# Binder edits at the surface of pseudoazurin

The target was pseudoazurin from Hyphomicrobiales.

Target sequence: MMSTDPNDPSVAMSFVPAFLKIEKGDTVIFEATQKGHNSATKKGMLPDGAKKWNGRINKSIEVTFDTDGTYGYFCVPHYSVGMVGLILVGDYSVNLEEARKVKQRGKAKKAFNALFEQADALK

Starting minibinder: GEEERLMRRLRRAMEKAGEAELYELLFEAIFDELEEQGLDAEDKADAFAIFREAMEEYFARRGGADPYEVIRRLMRRAVRRVLRRIRRRRRRRR

The two are predicted to dock like this:
């Protein structure tokens, strides 16, 4: 996971990659490569039974995905500037439309729309 | 209370940090204080959005002011606005 220059907040703040398709049982590491970032699940954007995560700022976390579904997540300090991500696990269709309907604000709205377009392209 | 503790942490960061490190220390101090207040990730994100808006508004209008005084005022305003918004949200859920 990569972040951009914290001295210039107008530089795009992003997870790298922001869109990921994986399989049940896979593990993703949210690496704290630059200061000022974390990763947390977006409310309503995870399948039933899955554990949410809420990493501390500047701390790497590791998440193993044992539940098929669509997972939306964000960087807490940078949500309003569009630092969001989408992880599709196995049969992600189980909650894709529910996740899509979650209301977003600011630049996160456009950013999530672009991620859901990528998910739609997989069909 | 919580506001005074946050302002004290910020003052220490400002006294020790060079200009380039100030934003890193501000974000960490804000995050830690909001975590201590028991805010979830969504509420913390709202707080950062309010803080960013307040900083942009203040710097656009004042320019050239003492940076320590500017940051202290912004932090107080941002914290008060965040707490007011959270109390409103809790009432609407009831």
């Amino acid at each position: 996971m990569m972040s951009t220059d914290p001295n210039d907040p107008s530089v795009a703040m992003s997870f790298v990659p922001a869109f990921l398709k994986i399989e049940k049982g896979d593990t993703v590491i949210f690496e704290a490569t630059q200061k000022g970032h974390n990763s947390a699940t977006k409310k309503g954007m995870l399948p039933d039974g899955a554990k949410k995560w809420n990493g501390r700022i500047n701390k790497s976390i590791e998440v193993t995905f044992d539940t098929d579904g669509t997972y939306g997540y964000f960087c807490v300090p940078h949500y309003s500037v569009g630092m969001v991500g989408l992880i599709l696990v196995g049969d992600y269709s189980v909650n894709l439309e529910e996740a899509r309907k979650v209301k977003q604000r600011g630049k996160a709205k456009k950013a999530f729309n672009a991620l859901f377009e990528q998910a739609d392209a997989l069909k | 209370g919580e506001e005074e503790r946050l302002m004290r942490r910020l003052r220490r960061a400002m006294e020790k940090a060079g200009e380039a490190e100030l934003y890193e220390l501000l974000f960490e101090a804000i995050f830690d204080e909001l975590e201590e207040q028991g805010l979830d990730a969504e509420d913390k994100a709202d707080a950062f959005a309010i803080f960013r808006e307040a900083m942009e508004e203040y710097f656009a209008r004042r320019g050239g002011a003492d940076p320590y005084e500017v940051i202290r005022r912004l932090m107080r305003r941002a914290v008060r606005r965040v707490l007011r918004r959270i109390r409103r949200r809790r009432r609407r859920r009831r």

All structures and outcomes here were predicted by computer from a modelled interface, and none was measured.

## Mutant 1

The binder received tyrosine in place of Phe27, leucine in place of Phe31, asparagine in place of Asp46 and methionine in place of Phe48. Predicted affinity was far lower than for the starting design, which remained the current lead.

The phenylalanines, on helices 2 and 3, had covered a patch including target Ile57, Val76 and Pro77, while Asp46 had paired with target Arg105. The mutant could not be placed reliably, so the loss could not be traced to one edit.

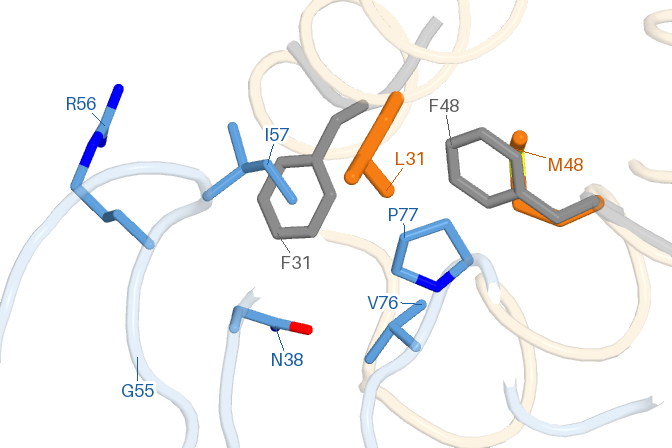
Leucine in place of Phe31 and methionine in place of Phe48 near target Ile57, Val76 and Pro77, with old side chains gray, new ones orange and target residues blue. The close-ups each come from a single predicted structure, whose polar contacts are dashed; the text counts only contacts that most of the models share.

## Mutant 2

With arginine in place of Ala20, glutamine in place of Glu28, arginine in place of Lys44 and tyrosine in place of Phe48, computed binding went down.

Binder Arg44 traded packing against target Val76 for a hydrogen bond to target Asn54, while Tyr48 kept the old ring's partners. Positions 20 and 28 contributed little contact. On helix 2, Glu24 left target Lys35 and Phe27 left target Pro77, suggesting that the new bond did not repay the lost packing.

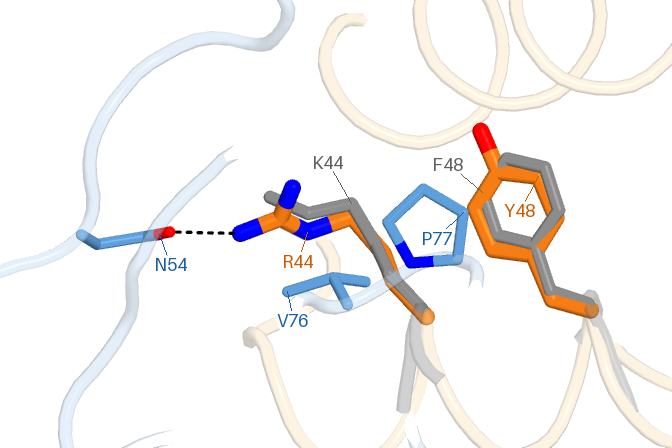
Tyrosine in place of Phe48 and arginine in place of Lys44, with target Asn54, Val76 and Pro77.

## Mutant 3

This mutant had histidine in place of Glu24, leucine in place of Phe31, serine in place of Asp32 and asparagine in place of Asp46. It was predicted to bind worse than the current lead.

The edits removed the acids that had paired with target Arg56 and Arg105, along with the ring lying against target Ile57 and Val76. Any of these could have mattered, and no dependable pose emerged to distinguish them.

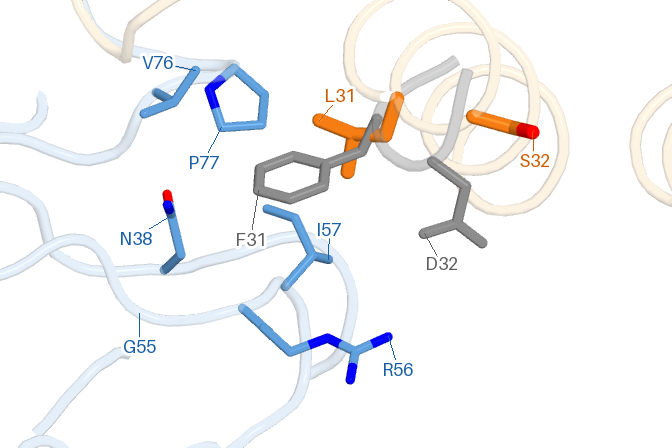
Leucine in place of Phe31 and serine in place of Asp32, near target Arg56, Ile57 and Val76.

## Mutant 4

Helix 2 took isoleucine in place of Phe27 and tyrosine in place of Phe31. The modelled interaction got stronger, and this mutant became the current lead.

Where Phe27 had rested on target Pro77 and His78, the branched Ile27 fitted against target Gly36, Ile57 and Pro77. Tyr31 kept the packing on target Arg56, Ile57 and Val76 and added a hydrogen bond to the Gly55 backbone, as suits a ring with a polar tip. Binder Tyr23 and Glu28 also gained hydrogen bonds, to target His78 and Asn58 respectively. Neither edit was tested alone.

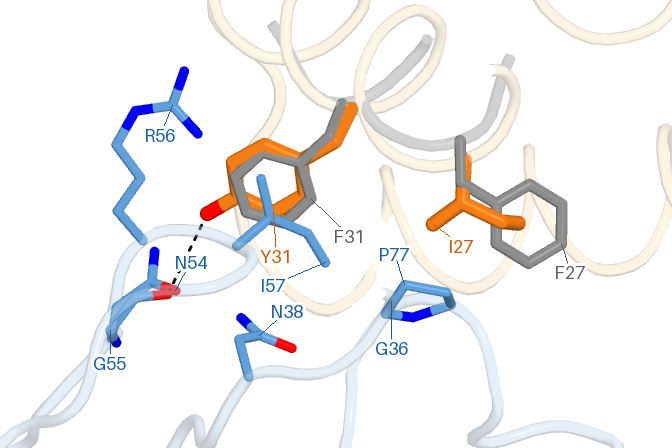
Tyrosine in place of Phe31 and isoleucine in place of Phe27, with target Gly36, Gly55, Arg56, Ile57 and Pro77.

## Mutant 5

Asparagine in place of Asp32 and valine in place of Glu42 gave a mutant that was far inferior by the score.

Asp32 had formed a salt bridge with target Arg56. Glu42, on helix 3, had formed another with target Lys42, bonded to the Lys43 backbone and packed against Phe74. The new pose was uncertain, but neutralizing both acids plausibly spoiled the match to this positively charged surface.

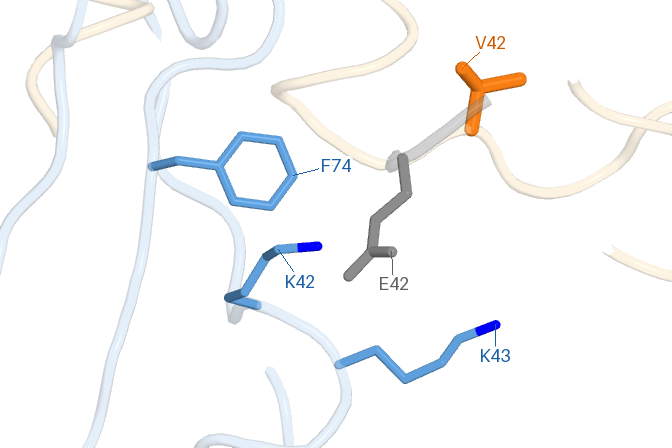
Valine in place of Glu42, laid onto the earlier design's pose beside target Lys42, Lys43 and Phe74.

## Mutant 6

With valine in place of Glu24 and aspartate in place of Glu42, computed binding was essentially unchanged, and the current lead stayed.

Val24 still leaned on target Lys35, so that contact apparently needed no charge. The shorter Asp42 lost the backbone bond but kept the salt bridge to target Lys42. Binder Asp40 gained a bridge to target Lys43, while binder Ala45 slipped off target Val76. Either acid seemed to serve at position 42.

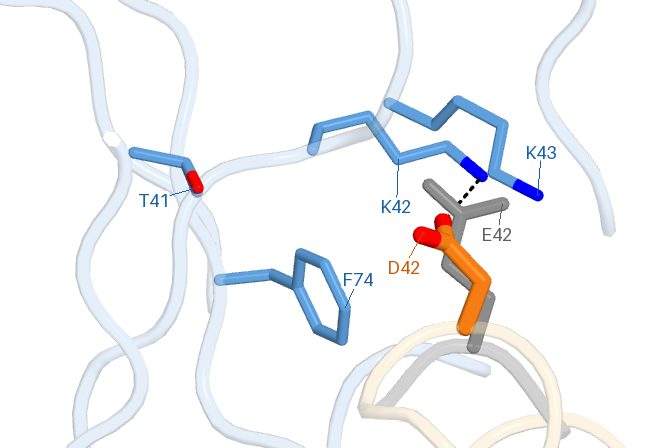
Aspartate in place of Glu42, with target Lys42, Lys43 and Phe74.

## Mutant 7

The edits were asparagine in place of Glu28, isoleucine in place of Lys44, tyrosine in place of Phe48 and serine in place of Ala49. Predicted affinity was lower.

Asn28, Ile44 and Ser49 preserved their predecessors' contacts, but Tyr48 held only target Pro77 and lost Val76. Binder Tyr31 switched its hydrogen bond from target Gly55 to Asn38 and left Arg56, while binder Tyr23 switched from target His78 to the Pro77 backbone. This rearranged fit may have been less favorable.

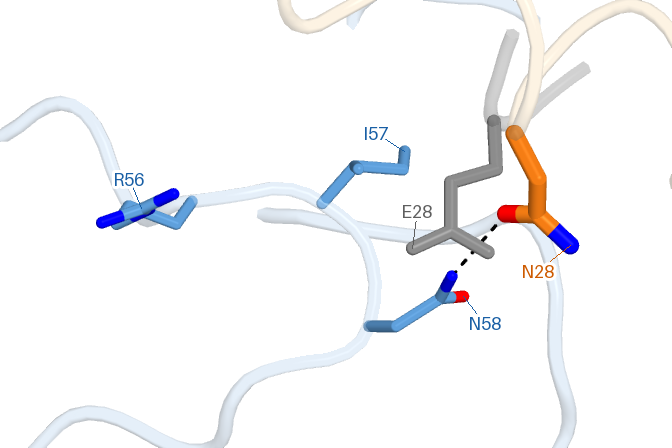
Asparagine in place of Glu28, with target Arg56, Ile57 and Asn58.

## Mutant 8

Helix 3 received leucine in place of Ala45 and tyrosine in place of Arg52. The modelled interaction got weaker.

Ala45 had sat against target Val76, whereas the larger leucine reached Phe74 and Tyr79. Tyr52 exchanged packing on target Val81 for a bond to the Pro77 backbone. Meanwhile binder Ile27 lost target Gly36 and Ile57, and binder Glu42 lost target Phe74. The added bulk may have displaced the helices.

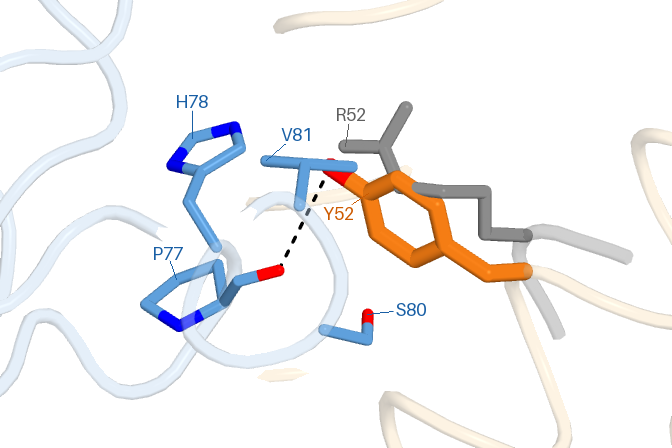
Tyrosine in place of Arg52, with target Pro77, His78, Ser80 and Val81.

## Mutant 9

This mutant carried tryptophan in place of Tyr31, glutamate in place of Asp32, threonine in place of Asp46 and glutamine in place of Arg52. It was predicted to bind about as well as the current lead, which was retained.

Trp31 lacked the bond to target Gly55 but spread over Asn38, Arg56, Ile57 and Val76. Glu32 lost the salt bridge despite keeping its charge, and position 46 still only grazed target Arg105. Gln52 and binder Phe59 both reached target Pro9. Gains and losses may have cancelled.

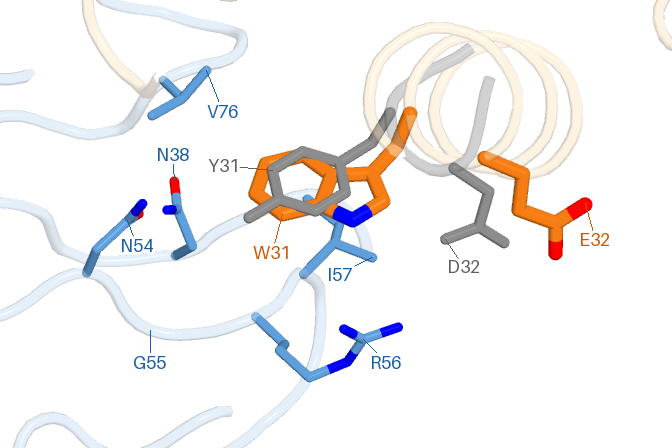
Tryptophan in place of Tyr31 and glutamate in place of Asp32, with target Asn38, Arg56, Ile57 and Val76.

## Mutant 10

With leucine in place of Tyr31 and serine in place of Ala49, computed binding went down sharply.

Leu31 touched only target Ile57, giving up Arg56, Val76 and the bond to Gly55. Position 49 lost just a glancing contact with target Ser80. The missing ring was therefore the likelier cause, since leucine offers neither its flat surface nor its reach.

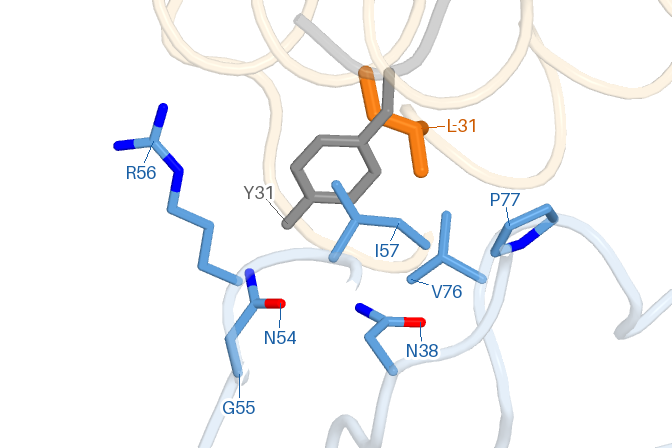
Leucine in place of Tyr31, with target Gly55, Arg56, Ile57 and Val76.

## Mutant 11

The binder took glutamate in place of Tyr23, on helix 2, and methionine in place of Ile71, on helix 4. Predicted affinity was higher, and this mutant became the current lead.

Neither new side chain made a lasting contact with the target. The bond from Tyr23 to target His78 disappeared, as did binder Glu28's bond to target Asn58 and binder Tyr31's packing on target Val76. The contacts did not explain the gain.

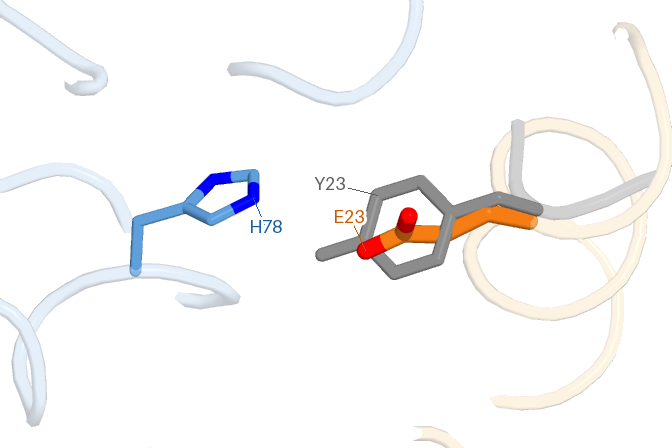
Glutamate in place of Tyr23, with target His78.

## Mutant 12

Next came alanine in place of Glu24, phenylalanine in place of Tyr31, lysine in place of Ala45 and tyrosine in place of Arg52. The mutant was predicted to bind much worse.

In the current lead, these positions had met target Lys35, Gly55, Tyr79 and His78, respectively. No trustworthy pose was found for the mutant. Phe31 could not bond to the target backbone, but it had been workable in the starting design, so crowding at binder positions 45 and 52 may also have contributed.

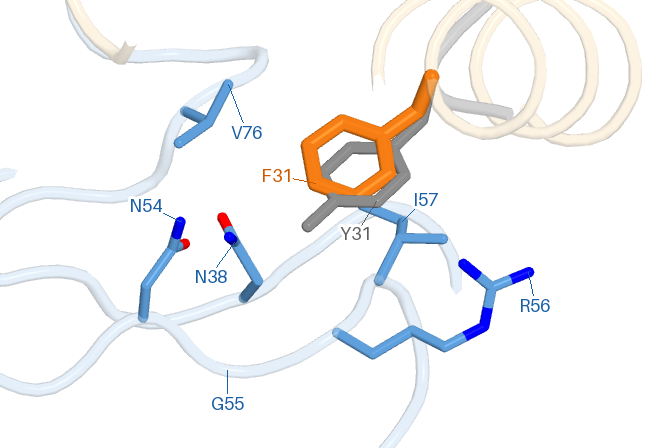
Phenylalanine in place of Tyr31, laid onto the earlier design's pose beside target Gly55, Arg56 and Ile57.

## Mutant 13

Valine in place of Ile30 and histidine in place of Tyr31 made the binder inferior by the score.

Position 30 had no steady partner before or after. His31 kept target Ile57 but lost Gly55 and Arg56. Binder Asp32 also lost its salt bridge and binder Lys44 left target Val76, although binder Glu28 regained target Asn58. Histidine's smaller, more polar ring probably filled the site poorly.

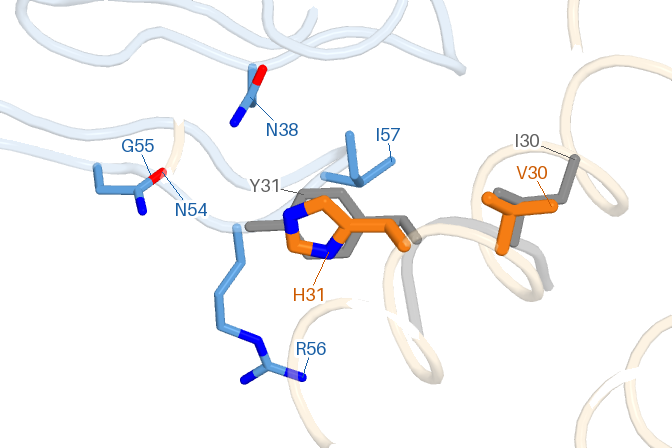
Histidine in place of Tyr31 and valine in place of Ile30, near target Gly55, Arg56 and Ile57.

## Mutant 14

The edits were glutamate in place of Arg11, arginine in place of Lys16, glycine in place of Ala20 and leucine in place of Gln37. Computed binding went up, and this mutant became the current lead.

These positions, in helix 1, the following loop and helix 2, had no steady contact with the target in either form. Binder Arg52 gained a hydrogen bond to the backbone of target Pro77. An indirect effect on the binder's shape or charge was possible, but no single edit could be credited.

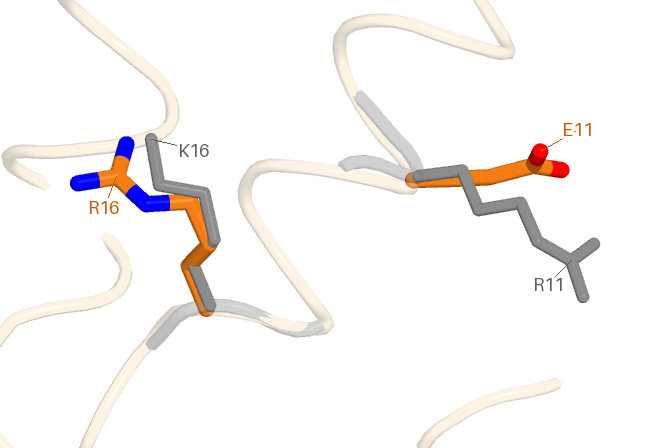
Glutamate in place of Arg11 and arginine in place of Lys16, with no target residue close enough to be drawn.

## Mutant 15

With histidine in place of Tyr31 and glutamine in place of Lys44, the modelled interaction got weaker.

His31 again held only target Ile57. Lys44 had packed on target Val76, presumably through its hydrocarbon stem, whereas the shorter glutamine merely brushed Val76 and Asn54. The repeated loss with histidine pointed toward position 31, though neither mutant isolated it.

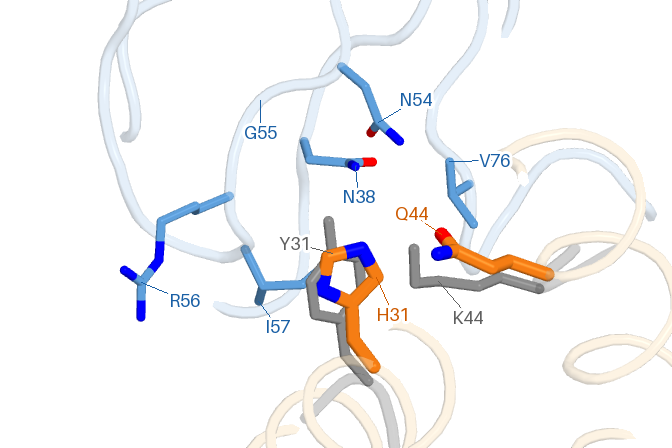
Histidine in place of Tyr31 and glutamine in place of Lys44, with target Asn54, Gly55, Ile57 and Val76.

## Mutant 16

This mutant combined valine in place of Glu28, valine in place of Ala41, serine in place of Glu42 and glutamine in place of Arg52. Its predicted affinity was lower.

The valines added packing, Val28 on target Ile57 and Val41 on target Asn54, Phe74 and Val76. However, Ser42 lost everything the glutamate had held, Gln52 dropped the bonds to target Pro77 and His78, and binder Tyr31 moved its bond from target Gly55 to Asn54. The extra nonpolar contact apparently could not replace these polar links.

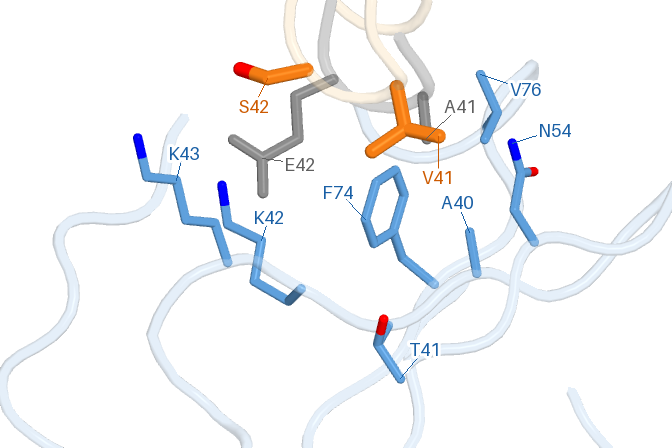
Valine in place of Ala41 and serine in place of Glu42, with target Lys42, Lys43, Asn54, Phe74 and Val76.

## Mutant 17

The binder received tryptophan in place of Tyr31, methionine in place of Lys44, valine in place of Arg52 and glutamate in place of Ala65. It was level with the current lead by the score and was not carried forward.

Trp31 gave up the bond to target Gly55 but extended its packing to Asn38, Val76 and Pro77, and binder Glu28 bonded to target Asn58. These gains may have offset the looser contact of Met44 and the hydrogen bonds lost with Val52. Position 65, in a loop, stayed clear of the target.

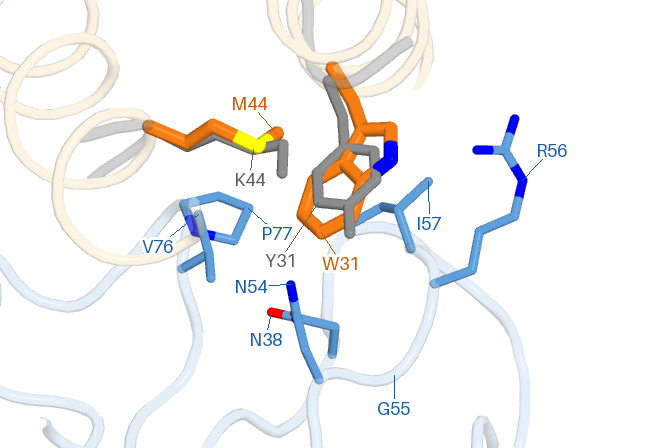
Tryptophan in place of Tyr31 and methionine in place of Lys44, with target Asn38, Arg56, Ile57, Val76 and Pro77.

## What the predictions favored

Mutant 14 was the best design overall, carrying its own edits and those of mutants 4 and 11. It had a confidently modelled interface and was predicted to bind far better than the starting design.

Final sequence: GEEERLMRRLERAMERAGEGELEELLIEAIYDELEELGLDAEDKADAFAIFREAMEEYFARRGGADPYEVMRRLMRRAVRRVLRRIRRRRRRRR

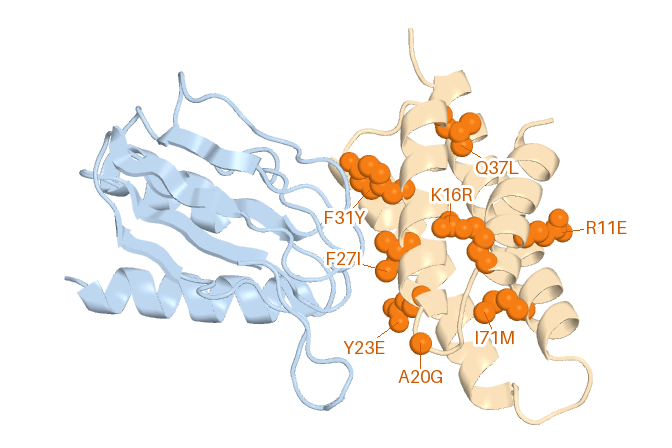
The final complex, with the target pale blue, the binder pale orange and side chains that differ from the start shown as orange spheres.

The predictions favored binder helices 2 and 3 lying across a largely looped surface of the target, with nonpolar packing around its Ile57, Val76 and Pro77. Binder position 31 suited a large aromatic ring, either tyrosine bonded to the target's Gly55 backbone or tryptophan with broader packing. Isoleucine at 27, phenylalanine at 48, a small alanine at 45 and the stem of Lys44 completed the cover.

Around that patch, the predictions favored an acid at binder position 42, facing target Lys42. Binder Asp32 paired with target Arg56, and binder Arg52 bonded to target Pro77 and His78, though each could be replaced in mutants that gained contacts elsewhere. Position 24 accepted glutamate or valine against target Lys35.

The choices to avoid, always seen alongside other edits, were leucine or histidine at 31, an uncharged residue at 42, tyrosine or methionine at 48, and bulk at 45 combined with tyrosine at 52.